# A Nanobody at the Arginine-Rich Face of a DUF2218 Protein

An arginine on a helix of the DUF2218 domain-containing protein from Actinomycetaceae meets a cluster of polar side chains in the starting nanobody. Nearby on this target lie further arginines, histidines, phenylalanines and a C-terminal loop.

Target sequence: MESVATVTTSRAARYGKQLAAHMGRRISASWDGESGSLEFSDSCAVGLHASDEALTMSLKCPSDEIGHFESVIGRHLARFGAREALTVCWIRDDGSEGTTQGPFTPESKPAG

Starting nanobody: QVQLQESGGGLVQAGGSLRLSCAVSGITVSESDMYWYRQAPGKQRELVAIIYEDGFKLYADSAKGRFTISRDNTKNTVYLQMDNLKPEDTAVYYCNADVNTYEYWGQGTQVTVSS

Predicted starting complex, target first:
């Protein structure tokens, strides 16, 4: 199953780099300044592409996992973009309703 | 203050089992993505297991079938059950939390598996 989110922002490359760097501490991730990928498993990966106007995220996952990974990716992006109230809406290739993450209130680091 | 404190490490014979605990304060484990990592001497830190806030679990290939991540939300604690241990599992094991894109690390607990 495939699911695509297109997030309108003039900071797409910045967010793409940030998402890849953050996730790359855990899973295989790449970023070349315009495009990248996150590989969660052999069967689940997301492709990232930044234009001047949007960050496009193309998720390929088993149907029973796709909602979970929509949430993981979408929560992280929407939190990175909280100052511009980013909302991540996923559109699935089978016509079923994708999930939505954000917008979030901008946050300071939790008090230690 | 956010604190992650690992325990349960030690010396164990090959084929044995250990259960690691990560006691967490300052954040709620059921609202966080929680991770176990390990680092052997001279090697890079590597992912072992993930439990996401919704309970979904992922394992590194080296851990599949032998290790189980779990949590107890009433104790705010994450566990790593390690079975059929091998000398190659010798490492410092670290608990890590991802909360609203901020990361927190424990100090680590040593696991040593003798042959």
């Amino acid at each position: 199953m495939e699911s695509v989110a297109t997030v309108t922002t003039s900071r797409a490359a910045r967010y793409g780099k940030q998402l890849a760097a953050h996730m790359g501490r855990r899973i295989s991730a790449s970023w070349d300044g315009e495009s990248g990928s996150l590989e969660f498993s052999d069967s689940c990966a997301v492709g990232l592409h930044a234009s001047d106007e949007a960050l496009t995220m193309s998720l390929k996952c088993p149907s029973d996992e796709i909602g979970h990974f929509e949430s993981v990716i979408g929560r992280h992006l929407a939190r990175f973009g909280a100052r511009e109230a980013l909302t991540v809406c996923w559109i699935r290739d089978d016509g079923s309703e994708g999930t939505t993450q954000g917008p979030f209130t901008p946050e300071s680091k939790p008090a230690g | 203050q956010v604190q992650l404190q690992e325990s349960g490490g030690g010396l164990v014979q090959a084929g044995g089992s250990l259960r690691l605990s990560c006691a967490v304060s300052g954040i709620t484990v059921s609202e966080s993505d929680m991770y176990w990592y390990r680092q052997a001497p001279g090697k890079q830190r590597e992912l072992v297991a993930i439990i996401y806030e919704d309970g979904f679990k992922l394992y590194a290939d080296s851990a599949k079938g032998r290790f189980t991540i779990s949590r107890d939300n009433t104790k705010n604690t994450v566990y790593l059950q390690m079975d059929n241990l091998k000398p190659e599992d010798t490492a410092v094991y670290y608990c890590n939390a991802d909360v609203n894109t901020y990361e927190y690390w424990g100090q680590g607990t040593q696991v040593t598996v003798s042959s």

All structures here are computed, and computation rather than measurement also decides whether a replacement strengthens, weakens or maintains binding. Each mutant is made from, and compared with, the best nanobody so far, called the parent. Numbering runs sequentially along each chain and follows no antibody scheme.

## The CDR loops and the helical face

Against the parent, Phe56Tyr/Asp98Pro is predicted to leave a poorer binder. The parent's Phe56 rests against target Glu65, His68 and Phe69, while its Asp98 forms hydrogen bonds to target His22 and His76 and a salt bridge to Arg26. Proline can make none of these bonds, a plausible cause, but the mutant cannot be placed reliably and the tyrosine may share the blame.

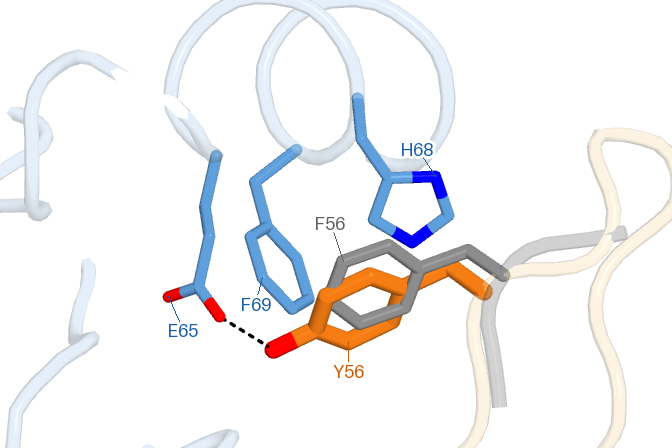
Phe56Tyr beside Glu65, His68 and Phe69, with the old side chain in gray, the new one in orange and target residues in blue. Here and below, any dashes link polar atoms that lie close in one sampled model; the text follows the consensus of the predictions, so the two can differ.

Upon Asn100Gln, the complex is expected to form about as readily. The longer amide still lies against target Arg79 but drops the asparagine's hydrogen bonds to Arg79 and Glu107. Binder Tyr102 also loses touch with target Ser108 and its bond to the Lys109 backbone. These links appear dispensable, and the parent is retained.

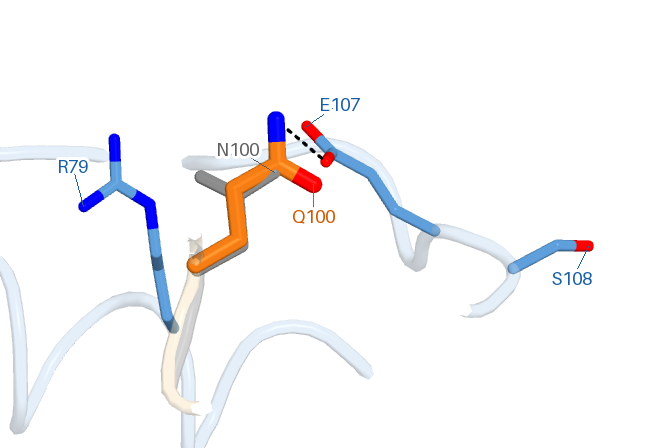
Asn100Gln with target Arg79, Glu107 and Ser108.

When introduced into the parent, Asp33Glu/Asp54Ala/Tyr102Phe impairs predicted binding. Before the change, Asp33 pairs with target Arg75, Asp54 hydrogen-bonds to His68, and Tyr102 lies along the target's loop from Ser108 to Pro110. Alanine and phenylalanine each remove a polar group, but without a dependable model of the complex the cost cannot be assigned.

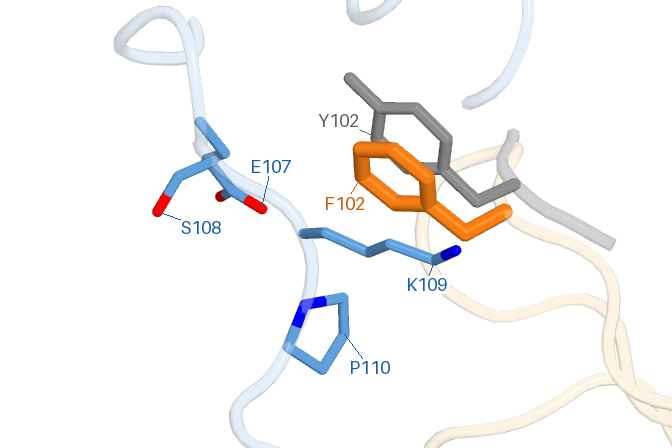
Tyr102Phe beside the target loop from Glu107 to Pro110.

Compared with the parent, Glu103Asp is predicted to leave binding essentially unchanged, and it is set aside. The shorter acid no longer leans on target Arg26, yet it keeps the salt bridges to Arg25 and Arg26. Charge seems to matter more here than reach.

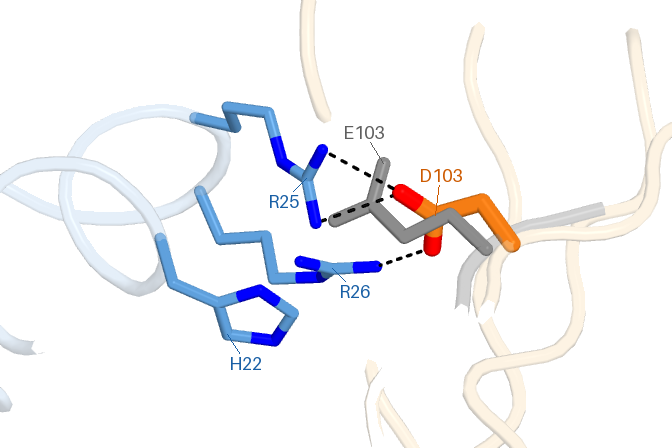
Glu103Asp with target His22, Arg25 and Arg26.

## Around Arg75 and Arg79 of the target

With Glu53Ile, the modelled complex forms about as readily as before, so the parent stays. Isoleucine gives up the salt bridge to target Arg75 but still lies against that residue, whose long side chain offers nonpolar surface as well as charge. At the target's loop, binder Tyr104 gains a hydrogen bond to the Pro110 backbone as Tyr102 loses its own to Lys109.

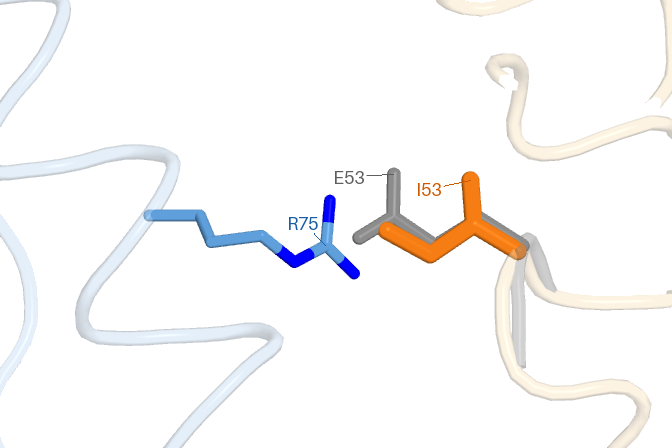
Glu53Ile beside target Arg75.

Introducing Asp33Glu/Leu58Met has no clear effect on predicted binding. Glu33 keeps the salt bridge to target Arg75 and adds a hydrogen bond to His76, while Met58 touches target Phe40 as well as Phe69. These gains may be offset elsewhere, since binder Glu53, Asn96 and Thr101 lose contacts with Arg75, Arg26 and His76, respectively. Neither replacement is adopted here.

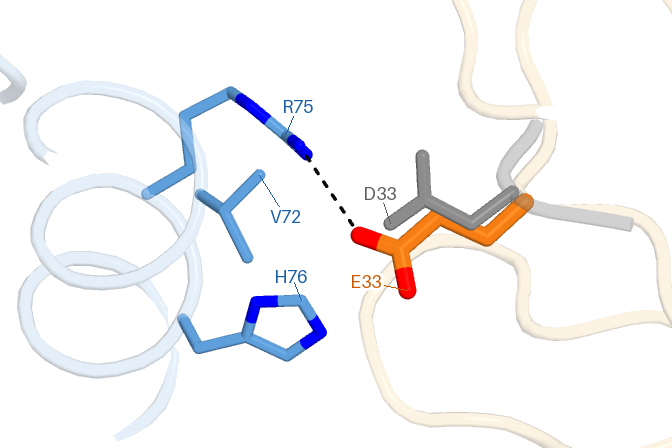
Asp33Glu with target Val72, Arg75 and His76.

Against the parent, Val99Arg/Asn100Asp is expected to give a weaker binder. Val99 has no lasting contact with the target, whereas Asn100 bonds to target Arg79 and Glu107. The mutant's position is uncertain. An added arginine may be unwelcome on this arginine-rich face, and an aspartate could repel Glu107.

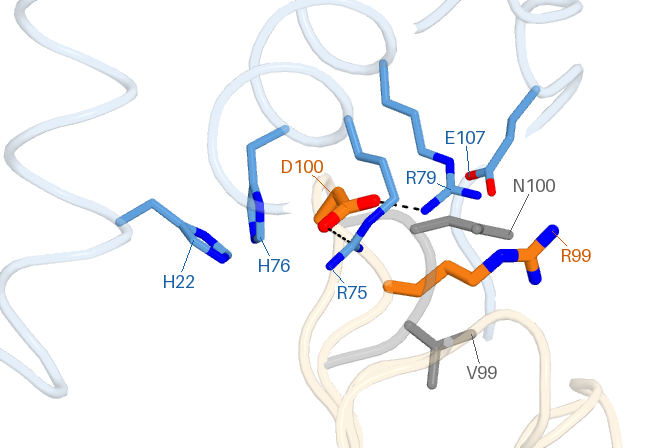
Val99Arg/Asn100Asp with target His22, Arg75, His76, Arg79 and Glu107.

Upon Leu58Met/Asn100Gln/Glu103Asp, the complex is predicted to form more readily, and this mutant becomes the parent. Met58 takes over the leucine's contact with target Phe69. Gln100 lies against Arg79 and now bonds to Glu107, and Asp103 preserves the salt bridges to Arg25 and Arg26. Binder Tyr102 again loses Ser108 and the Lys109 backbone bond. Each replacement has appeared in a neutral mutant, and the contacts do not explain their joint benefit.

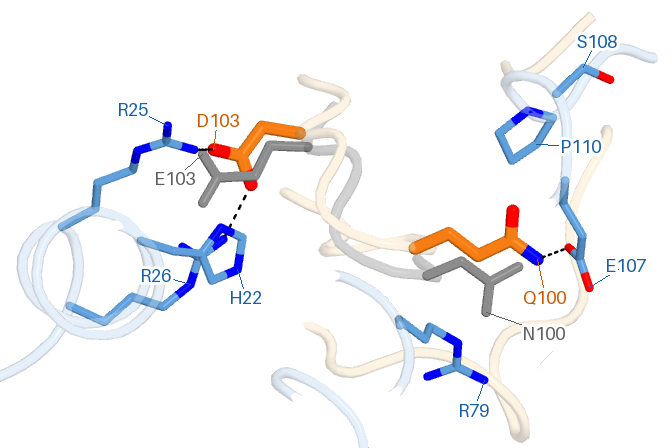
Asn100Gln/Glu103Asp with target residues including Arg25, Arg26, Arg79 and Glu107.

## The His68 patch and the partners of Arg26

In this new parent, Tyr52Glu/Tyr104Val severely impairs computed binding. Tyr52 normally covers target His68 and Val72, and Tyr104 lies against Lys109. Both broad rings are removed, and one gives way to a charge facing partly nonpolar surface. Either loss could matter, and no trustworthy arrangement emerges to distinguish them.

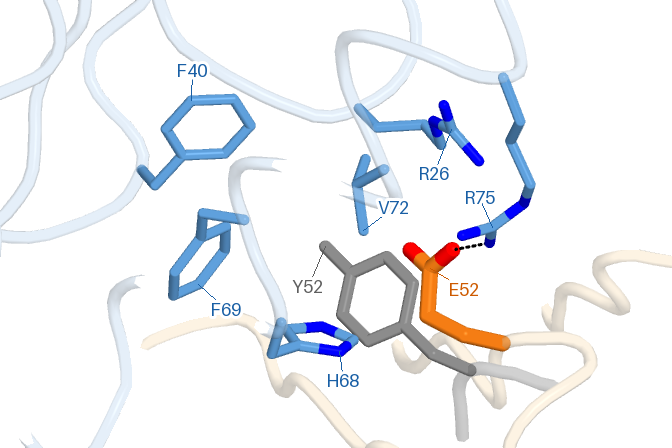
Tyr52Glu with target residues including His68, Phe69 and Val72.

Relative to the parent, Tyr35Arg is predicted to leave a far poorer binder. The tyrosine both touches target Arg26 and hydrogen-bonds to it. Although the mutant cannot be positioned with confidence, a single replacement is responsible, and repulsion between the facing arginines is the likely reason.

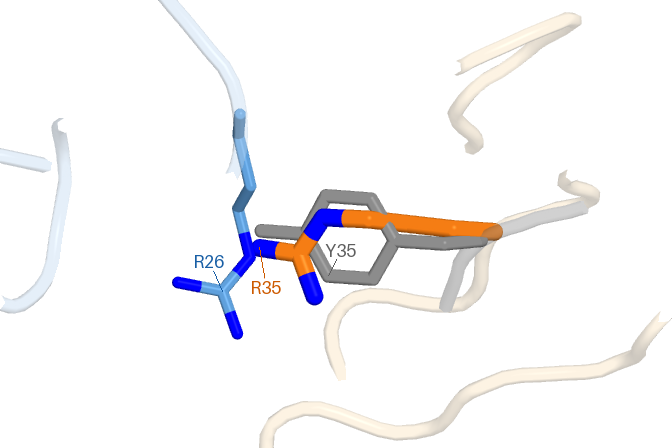
Tyr35Arg beside target Arg26.

Upon Asp54Asn/Asp103Met, the complex is expected to form far less readily, and its geometry is unresolved. The parent's Asp54 touches and hydrogen-bonds to target His68, a role that asparagine might still fill. Methionine, however, cannot reproduce the salt bridges from Asp103 to target Arg25 and Arg26. That loss is a reasonable suspect, though both acids disappear together.

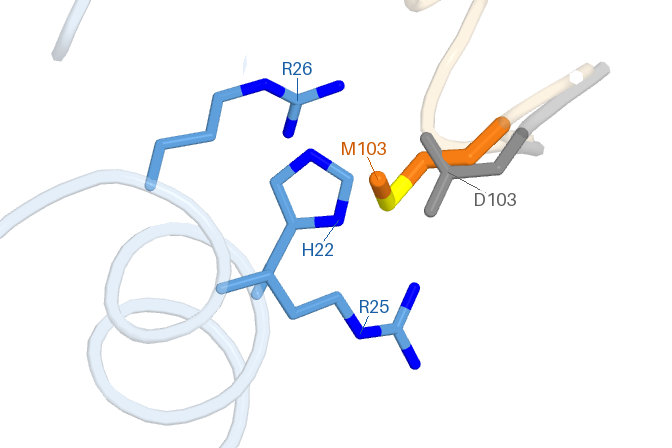
Asp103Met with target His22, Arg25 and Arg26.

When introduced alone, Tyr35Gln improves predicted binding and is carried forward. Like tyrosine, glutamine lies against target Arg26 and hydrogen-bonds to it. Binder Tyr37 now touches Arg26 and regains a bond to the Arg25 backbone, and binder Tyr104 reaches target Gly112. Meanwhile binder Asn96 loses its bond to Arg26, and Asp98 rests less closely against it. A slimmer, neutral partner may let the target arginine settle better, without the repulsion inferred for Arg35.

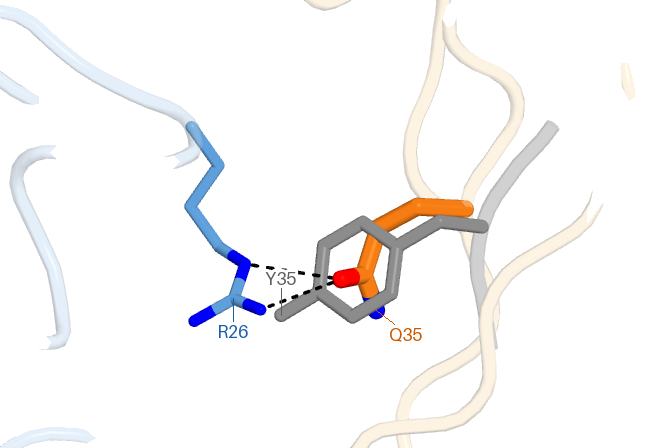
Tyr35Gln beside target Arg26.

## CDR3 between the helices and the C-terminal loop

Against the updated parent, Glu53Ile/Thr101Val is predicted to make a better binder, and both replacements are kept. Ile53 again retains contact with target Arg75 without the salt bridge. Val101 occupies the threonine's place against target His76, Arg79 and Phe80, and its backbone bonds to His22. Binder Tyr104 also gains contact with target Pro110. Exchanging a hydroxyl for a methyl plausibly suits the neighborhood of Phe80, but the valine is not tested alone, and the isoleucine's neutral result comes from an earlier parent.

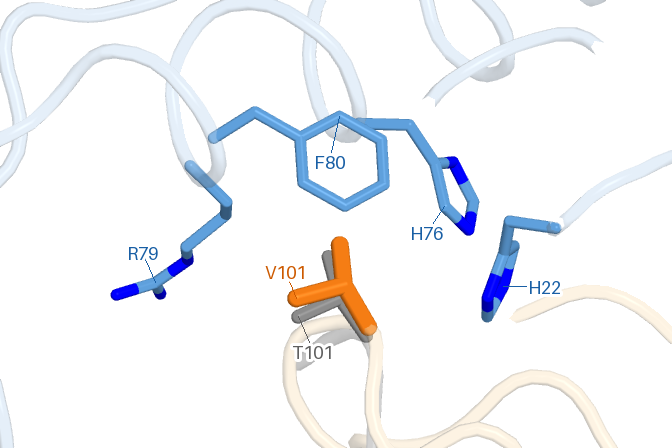
Thr101Val with target His22, His76, Arg79 and Phe80.

With Thr28Ser/Val99Tyr, the computed complex forms more readily, making this mutant the parent. Neither threonine nor serine at position 28 keeps steady contact with the target. Val99 only grazes target Pro110, whereas tyrosine settles against it, as aromatic rings often do with proline. Binder Tyr37 loses some contact with target Arg25. The new ring is the more evident explanation, although an indirect contribution from the serine remains possible.

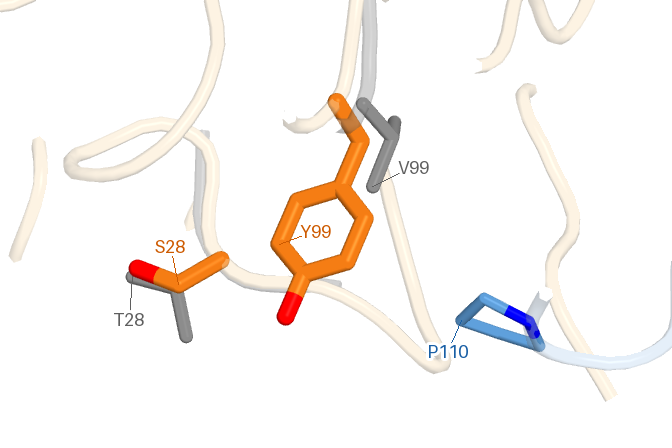
Thr28Ser/Val99Tyr with target Pro110.

Introducing Tyr52Val/Asp98Asn/Tyr102Asn greatly impairs predicted binding. The replacements shrink the side chains facing target His68 and Val72 and target Lys109 and Pro110. They also neutralize Asp98, which bonds to target His22 and His76 and pairs with Arg26. An amide can hydrogen-bond but cannot form that salt bridge. With no reliable structure of the mutant complex, the separate costs are unknown.

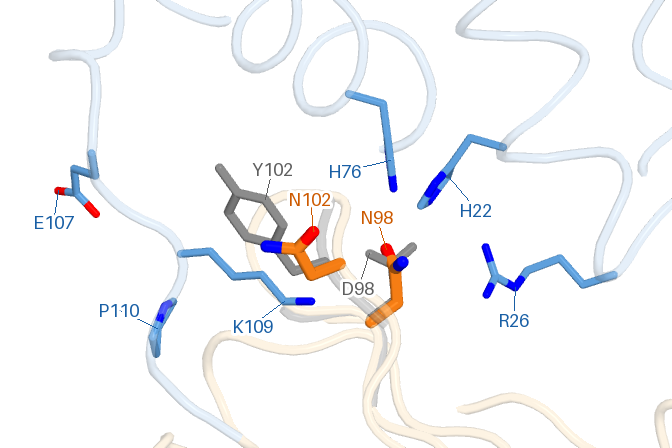
Asp98Asn/Tyr102Asn, laid onto the parent's pose, with target residues including His22, Arg26, His76, Lys109 and Pro110.

Compared with the parent, Val101Tyr is expected to leave a poorer binder. Tyrosine still touches target Arg79 and Phe80 and shows a backbone hydrogen bond to His22, but it loses the valine's contact with His76. Since threonine and valine can both reach all of His76, Arg79 and Phe80, this niche appears to prefer a compact, branched side chain.

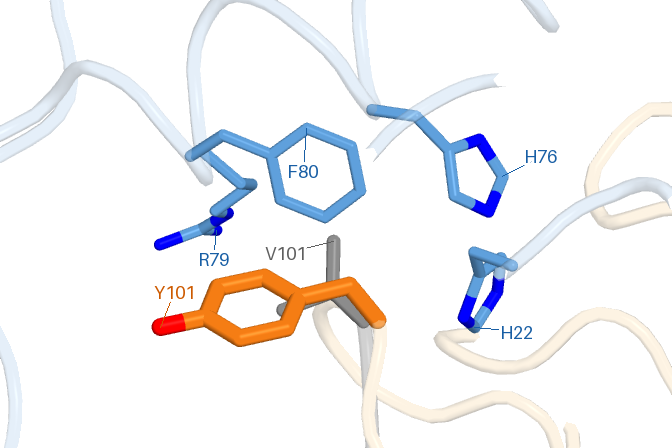
Val101Tyr with target His22, His76, Arg79 and Phe80.

Upon Asn96Tyr/Asp98Arg/Tyr104Ser, the complex is predicted to form much less readily. In the parent, Asn96 merely brushes target Arg26, Asp98 pairs with it, and Tyr104 spans target Lys109, Pro110 and Gly112. Reversing the charge beside Arg26 probably causes repulsion, serine offers the loop little surface, and the new tyrosine may crowd its neighbors. No convincing placement is found to separate these effects.

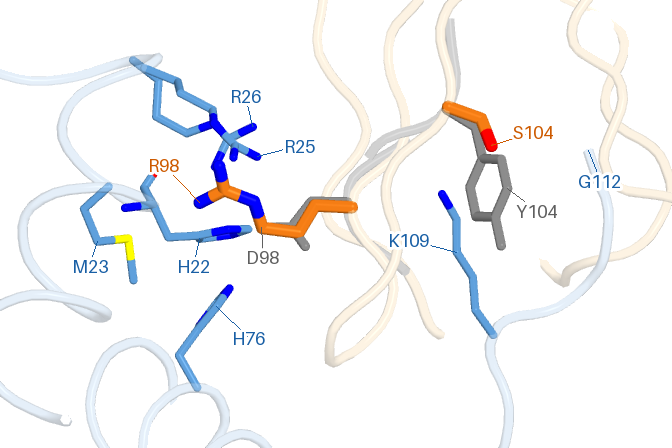
Asp98Arg/Tyr104Ser, superimposed on the parent's pose, with target residues including His22, Arg26, His76, Lys109 and Gly112.

When introduced into the parent, Tyr52Ile/Asp98Glu/Tyr99Ile sharply impairs modelled binding. Ile52 still touches target His68 and Val72. Glu98 keeps the bonds to His22, His76 and Arg26 and also leans on His76, while Ile99 has no steady hold on Pro110. Elsewhere, binder Tyr37 loses its hydrogen bonds to the Arg25 backbone and to Arg26, and Met58 leaves target Phe40. Replacements can thus preserve their local contacts while the wider fit suffers, although which one disturbs it here is unclear.

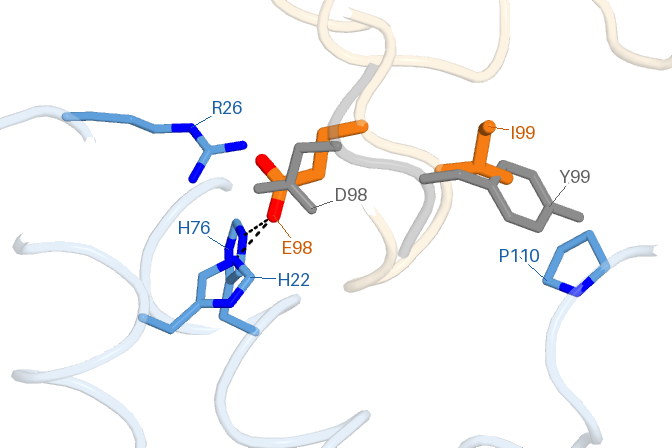
Asp98Glu/Tyr99Ile with target His22, Arg26, His76 and Pro110.

## The interface as a whole

The best design carries Thr28Ser/Tyr35Gln/Glu53Ile/Leu58Met/Val99Tyr/Asn100Gln/Thr101Val/Glu103Asp. It is predicted to bind far better than the starting nanobody, with a confidently modelled interface.

Final nanobody: QVQLQESGGGLVQAGGSLRLSCAVSGISVSESDMQWYRQAPGKQRELVAIIYIDGFKMYADSAKGRFTISRDNTKNTVYLQMDNLKPEDTAVYYCNADYQVYDYWGQGTQVTVSS

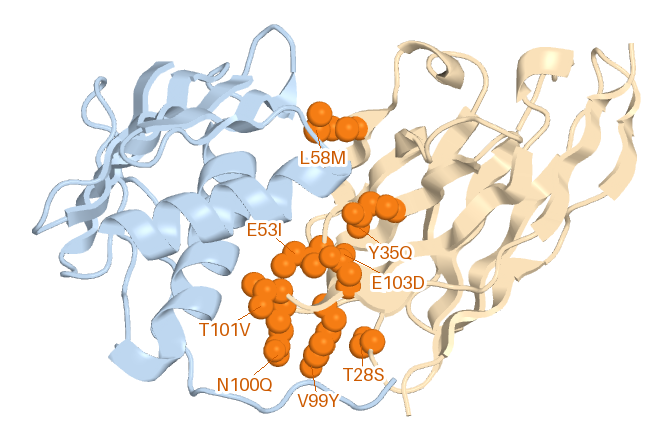
The whole final complex, with the target in pale blue, the binder in pale orange and side chains that differ from the start as orange spheres.

The predictions favor acidic and neutral polar partners around target Arg25 and Arg26. These are aspartate at binder position 98, which also engages His22 and His76, an acid at 103, glutamine at 35 and tyrosine at 37. Binder Asp33 pairs with target Arg75, leaving position 53 free to be nonpolar, and Gln100 spans target Arg79 and Glu107.

Around these polar contacts, the favored design supplies fitted surfaces. Its Tyr52, Phe56 and Met58 cover the target patch formed by Phe40, His68, Phe69 and Val72, with Asp54 bonding to His68. A compact valine at 101 meets target His76, Arg79 and Phe80, and tyrosines at 99, 102 and 104 line the loop around target Pro110.

The clearest things to avoid, according to the predictions, are arginine at binder position 35 and a bulky ring at 101. Mutants that remove the acid at 98 or 103, or the tyrosine at 52 or 104, also fare poorly, though always alongside other replacements.